Target sequence, bacterial phosphoheptose isomerase: MTNIENLSSALAEHQNVMSKLTALLPQIAAVANEMRACLKRGGKILLMGNGGSAADSQHIAAEIVGRYKKERRGLPSIALTTDTSIITSVGNDFGFEFIFSRQVEALCTPLDLVIGLTTSGNSPNVVRAIETAKEIGATTVGMTGGTGGKLAVLCDFCLIMPSSDTPRIQEAHIFVGHSLCELLEAD

Starting binder, a 119-residue nanobody (VHH): QVQLVESGGGLVQAGGSLRLSCAASGSISSSNDMGWYRQAPGKQRELVAAIFTDGNPIYADSVKGRFTISRDNAKNTVYLQMNSLKPGDTAVYYCNLNELRGWIEYEYWGQGTQVTVSS

Folding the sequences together gives this model.
Amino acid sequence: MTNIENLSSALAEHQNVMSKLTALLPQIAAVANEMRACLKRGGKILLMGNGGSAADSQHIAAEIVGRYKKERRGLPSIALTTDTSIITSVGNDFGFEFIFSRQVEALCTPLDLVIGLTTSGNSPNVVRAIETAKEIGATTVGMTGGTGGKLAVLCDFCLIMPSSDTPRIQEAHIFVGHSLCELLEAD
Amino acid sequence: QVQLVESGGGLVQAGGSLRLSCAASGSISSSNDMGWYRQAPGKQRELVAAIFTDGNPIYADSVKGRFTISRDNAKNTVYLQMNSLKPGDTAVYYCNLNELRGWIEYEYWGQGTQVTVSS
């Protein structure tokens, strides 16, 4: 298969996944409403994920704290993927499975909303963080793919991208993330 | 290379019990969970139960109170005790292991074991 044939195939798959997102729009709107309610009651939005999903977490947090398109005050959000001193110390002392849940334990309150980004729905450190958020009483949201995995069972809301291919899922995740940020600014 | 070997499936009458086990071989990190998914004909594979190395379990709503997951960390083996079985529990049950090695996620599946619940 040539390089152009490989790229054309990937582009077609991307377009197919995007077209299937139409069925998720009501759920995306519902999550945006929960995020708005969280911010209105004085809560903050916590995000985490691994690899590309760590980048997505930071990207979405930056849109909330900074802005997406509308001039407005900064809104409270934290990506738990950024403090290398916390991540390496928790990973070294307690295990990599706990790098996000330890931060949820320390920083999350019942007013908050926690978003776990994991393309499988099953990343152990994300699952642990969501469980800890649930024990605290925060609102929990999953952003996944495939079957939704463990997050589909654990989270109050789970946005399951219609693909099992990680690159395609992460492309859909950032579209959804931008969509959520746009809806947050829509008033 | 992690390999998962399942056992304990079979045919059972409604109301009966079965116990599934799955042993993991090879090198696995301490940052893992093990569990069971099931897939009925024409349906998507769904989570049944999972358990972390510290014994913390997750259950699907459809099996809470009837199924119990446990693990033996020394043997890297997970068990699913299935009580009060219903015809709707009929499916192929797959053992699953998820682990993190640093930032890289690895996922492993068994070949599946058939559970058939007759009325």
């Amino acid at each position: 298969m040539t390089n152009i044939e490989n790229l054309s195939s990937a582009l077609a798959e991307h377009q197919n996944v995007m077209s299937k997102l139409t069925a998720l729009l009501p759920q995306i709107a519902a999550v945006a409403n929960e995020m708005r309610a969280c911010l209105k009651r004085g809560g903050k939005i916590l995000l985490m994920g691994n690899g590309g999903s760590a980048a997505d977490s930071q990207h979405i947090a930056a849109e909330i704290v900074g802005r997406y398109k509308k001039e407005r005050r900064g809104l409270p959000s934290i990506a738990l993927t950024t403090d290398t001193s916390i991540i390496t110390s928790v990973g070294n002392d307690f295990g990599f499975e706990f790098i996000f849940s330890r931060q949820v334990e320390a920083l999350c309150t019942p007013l908050d909303l926690v978003i776990g980004l994991t393309t499988s729905g099953n990343s152990p450190n994300v699952v642990r963080a969501i469980e800890t958020a649930k024990e605290i009483g925060a609102t929990t949201v999953g952003m996944t793919g495939g079957t939704g995995g463990k997050l589909a069972v654990l989270c109050d809301f789970c946005l399951i991208m219609p693909s099992s291919d990680t690159p395609r899922i992460q492309e859909a995740h950032i579209f959804v993330g931008h969509s959520l940020c746009e809806l947050l600014e829509a008033d | 290379q992690v390999q998962l070997v399942e056992s304990g499936g079979g045919l059972v009458q409604a109301g009966g019990s079965l116990r599934l086990s799955c042993a993991a071989s090879g090198s696995i990190s301490s940052s893992n969970d093990m569990g069971w998914y099931r897939q009925a004909p024409g349906k998507q594979r769904e989570l049944v139960a999972a358990i972390f190395t510290d014994g913390n379990p997750i259950y699907a709503d459809s099996v809470k109170g009837r199924f119990t997951i446990s693990r033996d960390n020394a043997k890297n083996t997970v068990y699913l005790q299935m009580n009060s079985l219903k015809p709707g529990d009929t499916a192929v049950y797959y053992c699953n292991l998820n682990e993190l090695r640093g930032w890289i996620e690895y996922e492993y599946w068994g070949q599946g074991t058939q559970v058939t619940v007759s009325s």

The site spanned several helices and loops of the target. It offered nonpolar surface at Phe96, Pro124, Val127 and Leu154, charges at Glu97, Arg128, Glu131 and Lys150, and a polar loop carrying Ser120, Asn122 and Ser123. The nanobody met it with all three CDR loops and with framework residues Tyr37 and Leu47. Numbering is sequential along each chain and follows no antibody scheme.

All structures and outcomes came from computation, and none was measured. Each candidate was made by editing the working design, meaning the best binder so far, and was compared with it.

Asp33Ser/Asn98Gln/Gly102Asp was checked in silico and looked like a downgrade. In CDR1, Asp33 had formed a salt bridge with target Lys150. In CDR3, Asn98 had rested on target Pro124, and Gly102 had grazed target Phe96. The candidate could not be placed reliably, so its new contacts were unknown. Losing the charge pair or bringing a carboxylate near an aromatic ring might have hurt. The starting sequence remained the working design.

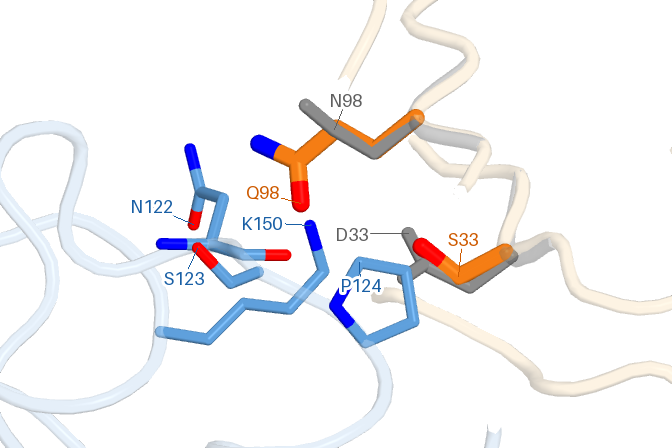
Asn98Gln and Asp33Ser laid onto the earlier pose, with old side chains gray, new ones orange, and target Asn122, Ser123, Pro124 and Lys150 blue. In every panel, a dashed line is a polar contact in that particular model; some don't hold up in repeat predictions, and the text doesn't count them.

The CDR2 edits Phe52Ala/Thr53Ser/Ile58Ala weakened predicted binding and were dropped. Phe52 had covered target Pro124, Val127 and Arg128, and Ile58 had lain against target Glu131, Lys150 and Leu154, whereas Thr53 hardly reached target Glu97. No dependable binding mode emerged. Cutting two large hydrophobic side chains back to methyl groups probably removed much of the surface this loop buried.

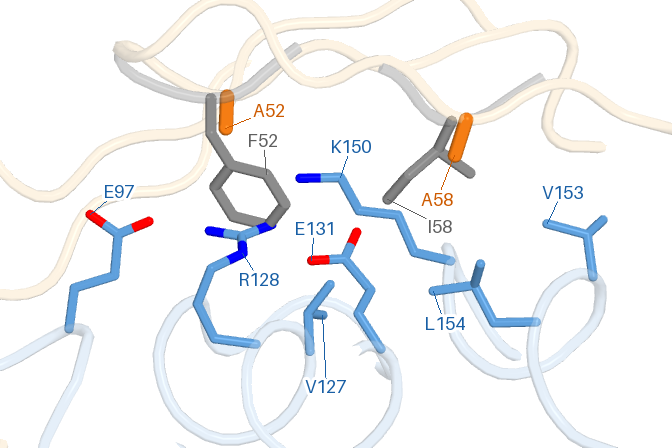
Phe52Ala and Ile58Ala with target Val127, Arg128, Glu131, Lys150 and Leu154.

Ala50Asp/Phe52Tyr/Trp103Leu was a loss for modelled binding and was not kept. Ala50 in CDR2 had touched target Lys150, Phe52 had occupied the patch around target Val127, and Trp103 in CDR3 had leaned on target Ile87 and Phe96. An aspartate might pair with the lysine, but a carboxylate, like a tyrosine hydroxyl, is costly to bury without a well-placed partner. With the pose unresolved, no single edit could be blamed.

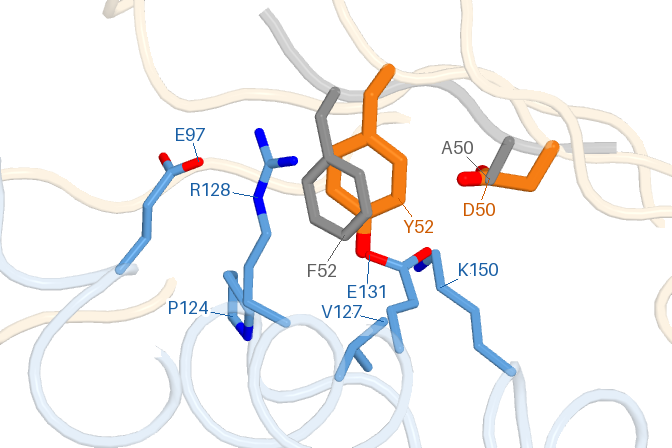
Phe52Tyr and Ala50Asp with target Pro124, Val127, Arg128 and Lys150.

The computed interaction between the target and the Ser31Asn/Asn96Ile/Trp103Tyr variant suffered, leaving the working design unchanged. Ser31 in CDR1 had sat against target Glu97, and the binder's Asn96 in CDR3 had only skimmed target Lys150. Tyrosine offered a smaller, hydroxyl-bearing ring where Trp103 had met target Ile87 and Phe96. The placement was too uncertain to show which change mattered.

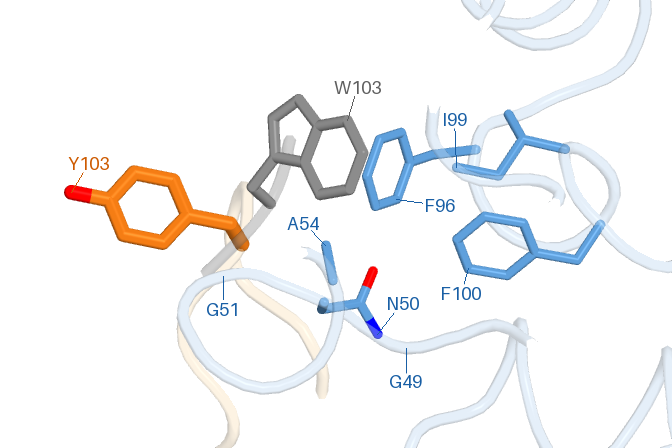
Trp103Tyr with target Asn50, Phe96, Ile99 and Phe100.

Evaluated in silico, Leu100Met looked like an upgrade and entered the working design. Leucine at this CDR3 position had contacted target Phe96, Pro124 and Asn125, while methionine kept only Pro124. The contacts therefore did not explain the gain, though a flexible, unbranched side chain may have fitted more easily against the proline ring.

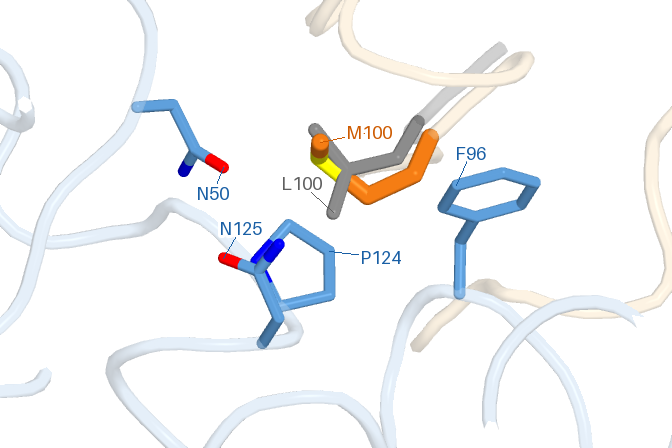
Leu100Met with target Asn50, Phe96, Pro124 and Asn125.

The single edit Asp54Gln in the binder's CDR2 weakened predicted binding and was discarded. Asp54 had made a salt bridge with target Arg128, and without it the candidate had no well-defined pose. Glutamine can hydrogen-bond to arginine but carries no charge, which suggested that the negative charge itself was useful here.

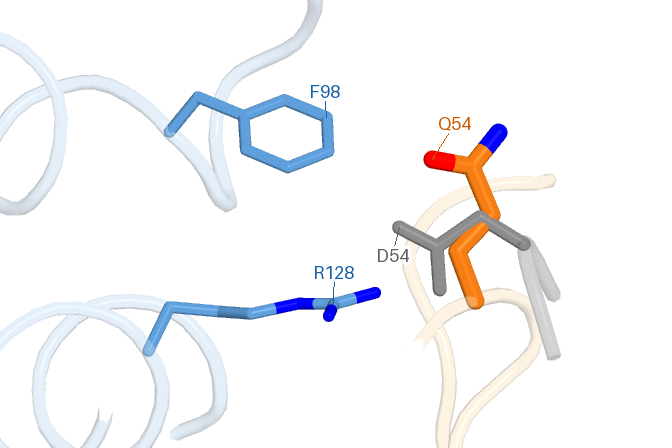
Asp54Gln with target Phe98 and Arg128.

Asp33Ser/Phe52Leu/Glu105Lys was a large loss for predicted binding and was set aside. Asp33 had paired with target Lys150, Phe52 had pressed on target Val127 and Arg128, and Glu105 in CDR3 had hydrogen-bonded to target Ser123. No trustworthy new contacts were available. The edits removed a charge partner, an aromatic face and a hydrogen-bond acceptor together, so they probably disturbed several parts of the interface.

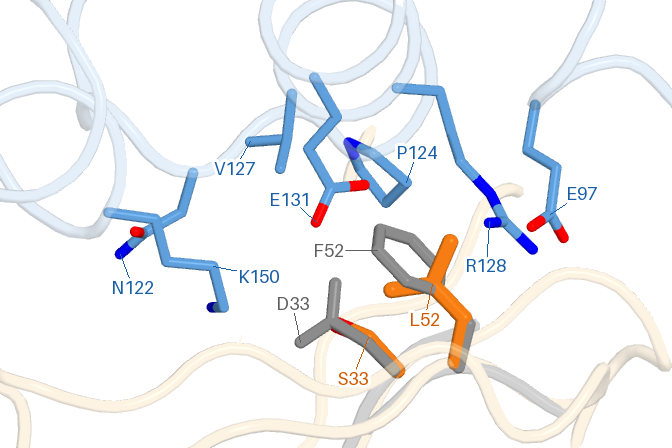
Phe52Leu and Asp33Ser laid onto the earlier pose, with target Pro124, Val127, Arg128 and Lys150.

The modelled interaction with the Ser31Asn/Phe52Leu/Glu105Thr variant suffered, and these edits were dropped too. The original side chains had met target Glu97, the Val127 and Arg128 patch, and Ser123, respectively, but their replacements could not be located with confidence. Leucine may have covered the helix less well than a flat ring, and threonine may have been too short to reach the serine.

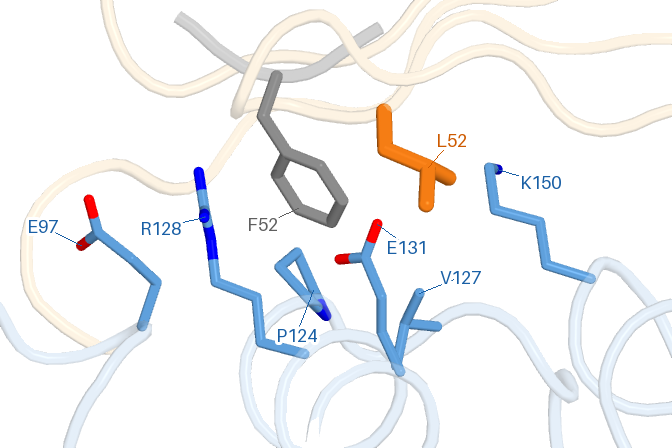
Phe52Leu with target Glu97, Pro124, Val127 and Arg128.

Ile58Phe, checked computationally, looked like a downgrade, so isoleucine stayed. In this working design Ile58 touched target Lys150 and Leu154. Phenylalanine kept both and also reached target Val127, so the contacts alone did not account for the result. The rigid ring may have fitted the space less comfortably despite touching more of the target.

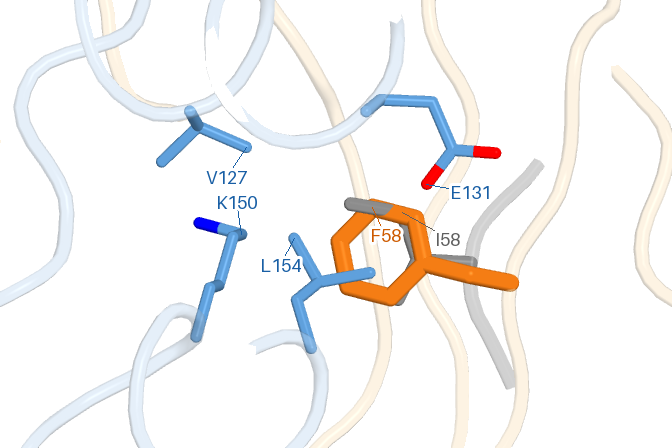
Ile58Phe with target Val127, Glu131, Lys150 and Leu154.

The CDR2 edit Ala50Ser strengthened predicted binding and joined Met100 in the working design. Both alanine and serine lay against target Lys150, and no new hydrogen bond to the target appeared. A small hydroxyl could have suited the surroundings of a charged lysine, but the contacts gave no direct explanation.

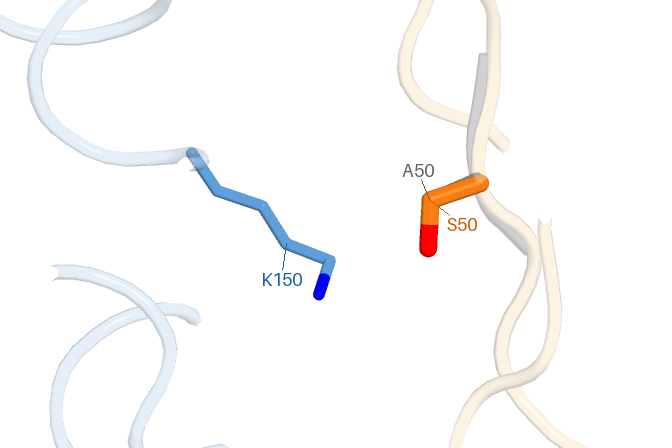
Ala50Ser with target Lys150.

Ser50Ala/Ile58Asn/Met100Leu was a large loss for computed binding and was not adopted. It reversed both accepted edits, at Ser50 beside target Lys150 and at Met100 on target Pro124 and Asn125. It also put a polar amide where Ile58 had met target Glu131, Lys150 and Leu154. The complex could not be modelled convincingly. Asparagine probably suited that packing role poorly, but its share could not be separated from the reversions.

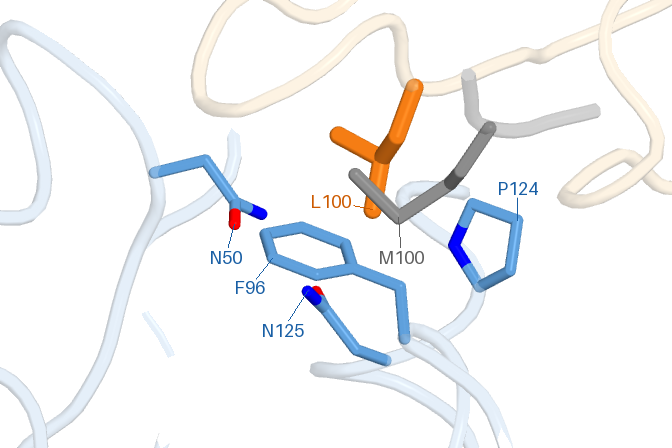
Met100Leu with target Asn50, Phe96, Pro124 and Asn125.

The predicted interaction between the target and the Ser31Leu variant suffered, and serine was retained. Ser31 had touched only target Glu97, whereas leucine also reached target Phe96 and Pro124. Elsewhere, binder Asp33 settled against target Lys150, and binder Met100 lost target Asn125. Binder Glu105 exchanged its hydrogen bond to target Asn50 for bonds to target Ser120 and the Ser123 backbone. These shifts may have cost more than the added packing returned.

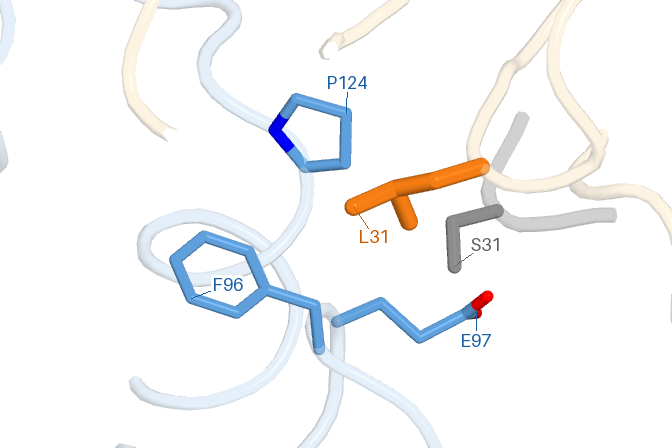
Ser31Leu with target Phe96, Glu97 and Pro124.

Asp33Asn/Asn56Asp/Trp103Leu was checked in silico and looked like a major upgrade. Asn33 replaced the salt bridge to target Lys150 with a hydrogen bond and close packing. In CDR2, Asn56 had hydrogen-bonded to target Glu131, while Asp56 formed a salt bridge with target Arg128 despite lying near that glutamate's like charge. Trp103 had spread over target Asn50, Ile87, Phe96, Ile99 and Phe100, of which leucine kept only Phe96. Binder Ser31 also gained a hydrogen bond to target Glu97.

The new charge pair was a plausible contributor, but none of these edits was tested alone, and Trp103Leu had earlier appeared in a losing candidate. All three were carried forward.

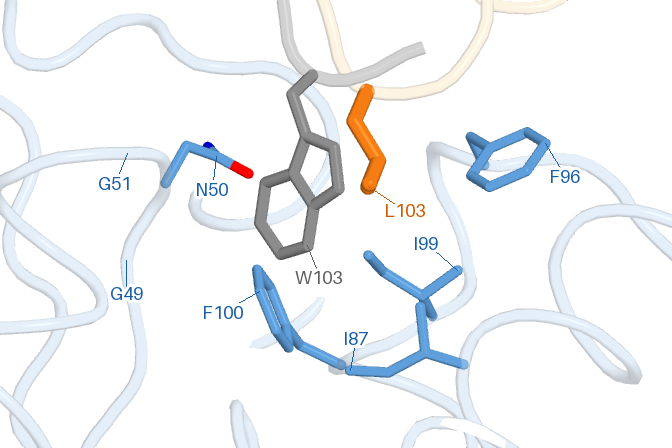
Trp103Leu with target Asn50, Ile87, Phe96, Ile99 and Phe100.

The CDR1 edit Ser31Leu, repeated on the new working design, sharply weakened predicted binding and was not kept. Ser31 now both touched and hydrogen-bonded to target Glu97, and the leucine variant found no reliable pose. Leucine's side chain cannot make that bond, which may explain why the edit cost more in this background.

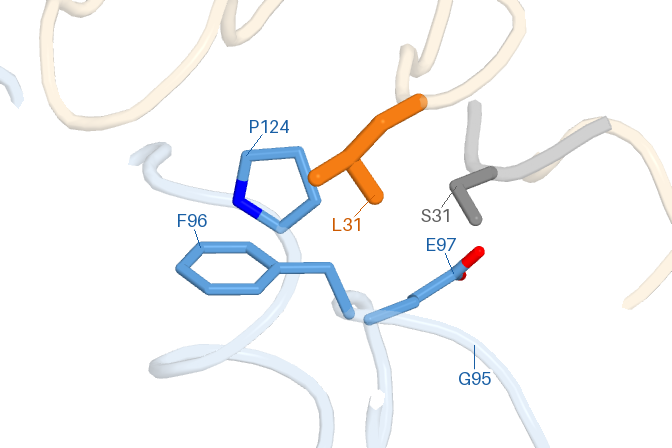
Ser31Leu with target Gly95, Phe96, Glu97 and Pro124.

Pro57Lys was a loss for modelled binding, so the working design stood. Proline and lysine alike made only glancing contact with target Glu131 from this CDR2 position, and no salt bridge formed. Farther away, binder Met100 gained contact with target Glu97 while binder Ser31 lost its hydrogen bond to it. The effect seemed indirect, perhaps arising from the release of proline's backbone constraint.

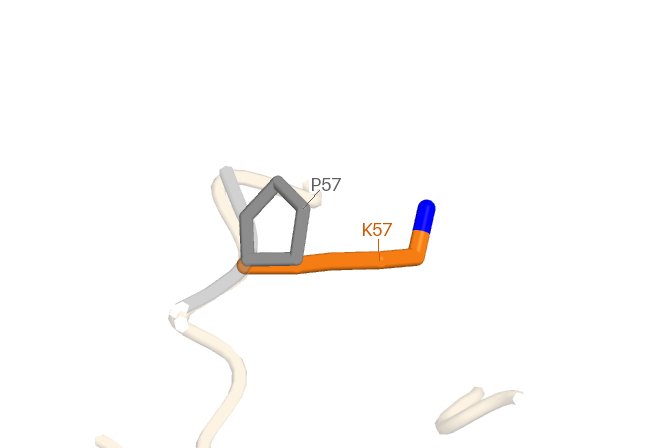
Pro57Lys, with no target residue close enough to be drawn.

The computed interaction with the Ser31Leu/Pro57Lys/Glu99Phe variant benefited, and it became the working design. Leu31 lay against target Glu97 without serine's hydrogen bond. Lys57 and, in CDR3, Phe99 only brushed target Glu131 and Pro124, respectively, as their predecessors had. Binder Glu105 gained packing against target Asn50, while binder Ser50 and Phe52 lost contact with target Lys150 and Pro124, respectively.

These contacts did not explain the gain. Ser31Leu and Pro57Lys had each lost alone on the same background, which pointed to Glu99Phe or to an effect of the combination, but Glu99Phe was never isolated.

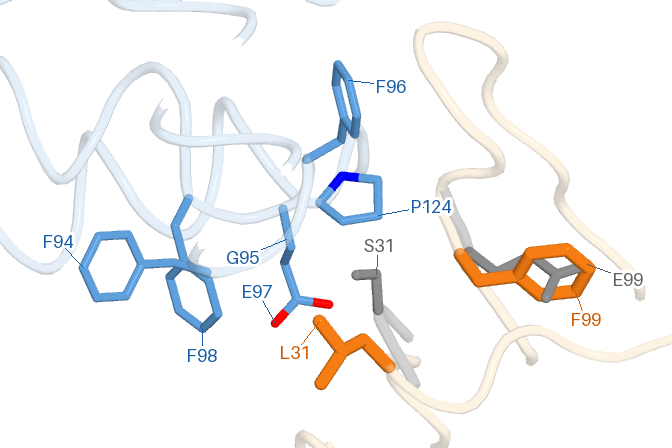
Ser31Leu and Glu99Phe with target Phe94, Phe96, Glu97, Phe98 and Pro124.

Assessed in silico, Phe52Trp/Gly102Pro/Leu103Ala looked like a severe downgrade and was discarded. Trp52 kept phenylalanine's contacts with target Glu97, Val127 and Arg128 and added Pro124 and Glu131, hydrogen-bonding to the latter. Pro102 met target Phe96 more fully than glycine had, and Ala103 still touched it.

However, binder Asn33 and Asn98 both lost their hydrogen bonds to target Lys150, and binder Asp56 came near the like charge of target Glu135. Binder Glu105 moved a hydrogen bond from target Asn50 to Ser120 and picked up contact with target Pro124. The added packing apparently came at the expense of polar pairing elsewhere.

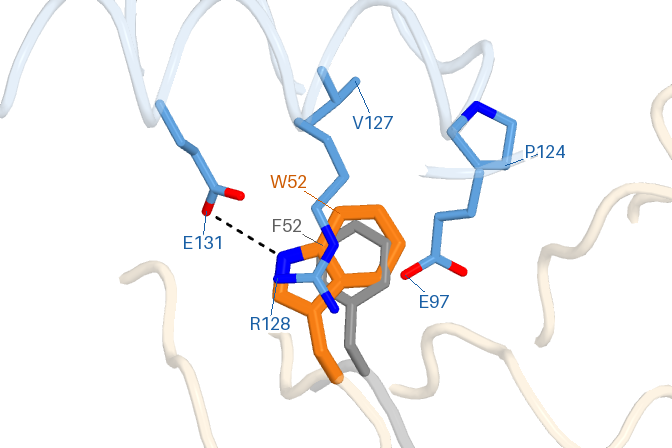
Phe52Trp with target Glu97, Pro124, Val127, Arg128 and Glu131.

The CDR2 edit Ile58Phe, repeated in this background, greatly weakened predicted binding and was dropped. Ile58 had rested against target Glu131 and Leu154, and the phenylalanine variant could not be positioned with any certainty. Having lost as a single edit in two backgrounds, the ring seemed a poorer match for this space than compact, branched isoleucine.

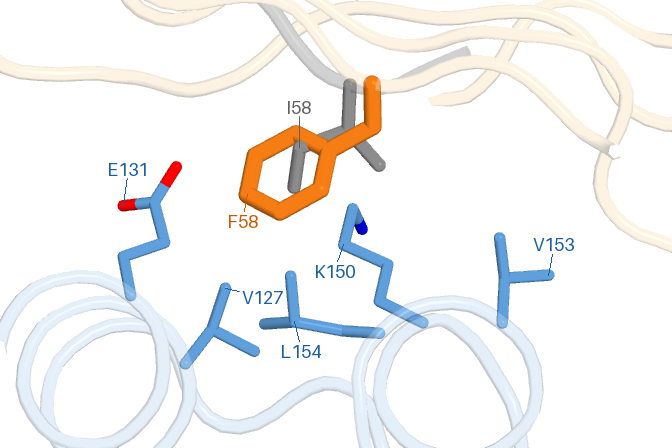
Ile58Phe with target Val127, Glu131, Lys150, Val153 and Leu154.

The best design overall carried Ser31Leu/Asp33Asn/Ala50Ser/Asn56Asp/Pro57Lys/Glu99Phe/Leu100Met/Trp103Leu. It was predicted to bind far better than the starting nanobody, and its interface was modelled with confidence.

Final sequence: QVQLVESGGGLVQAGGSLRLSCAASGSISSLNNMGWYRQAPGKQRELVASIFTDGDKIYADSVKGRFTISRDNAKNTVYLQMNSLKPGDTAVYYCNLNFMRGLIEYEYWGQGTQVTVSS

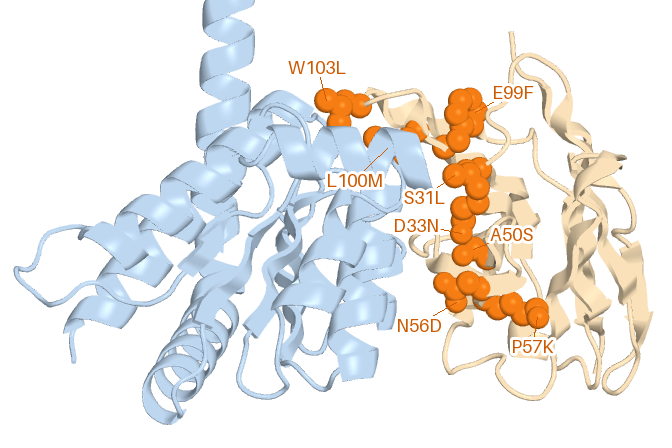
The whole final complex, with the target pale blue, the binder pale orange and the side chains that differ from the start as orange spheres.

The predictions favored a binder that combined moderate hydrophobic packing with well-placed polar partners. Target Arg128 was met by the binder's Asp54 and Asp56, with the case for an acid clearest at 54. Target Lys150 was served by neutral hydrogen-bonding amides, binder Asn33 and Asn98, and serine was preferred to alanine at nearby binder position 50. In the target's polar loops, Asn50 and Ser123 bonded to binder Glu105, and Asn122 to binder Tyr37 and Glu107.

For packing, the predictions favored phenylalanine at binder position 52 over target Val127 and Arg128, isoleucine at 58 against target Leu154, and flexible methionine at 100 on target Pro124. Framework Leu47 lay against target Lys150 and Val153. Leucine at binder position 103 sufficed for target Phe96 in the accepted combination.

The clearest edits to avoid were glutamine at binder position 54 and phenylalanine at 58. Every candidate that replaced Phe52, Gly102 or Glu105 in the binder, or put serine at 33, also fared worse, though always alongside other edits. Binder Leu31 and Lys57 were favored only together with Phe99. Touching more of the target was an unreliable guide, since larger side chains repeatedly added contacts in candidates whose predicted binding fell.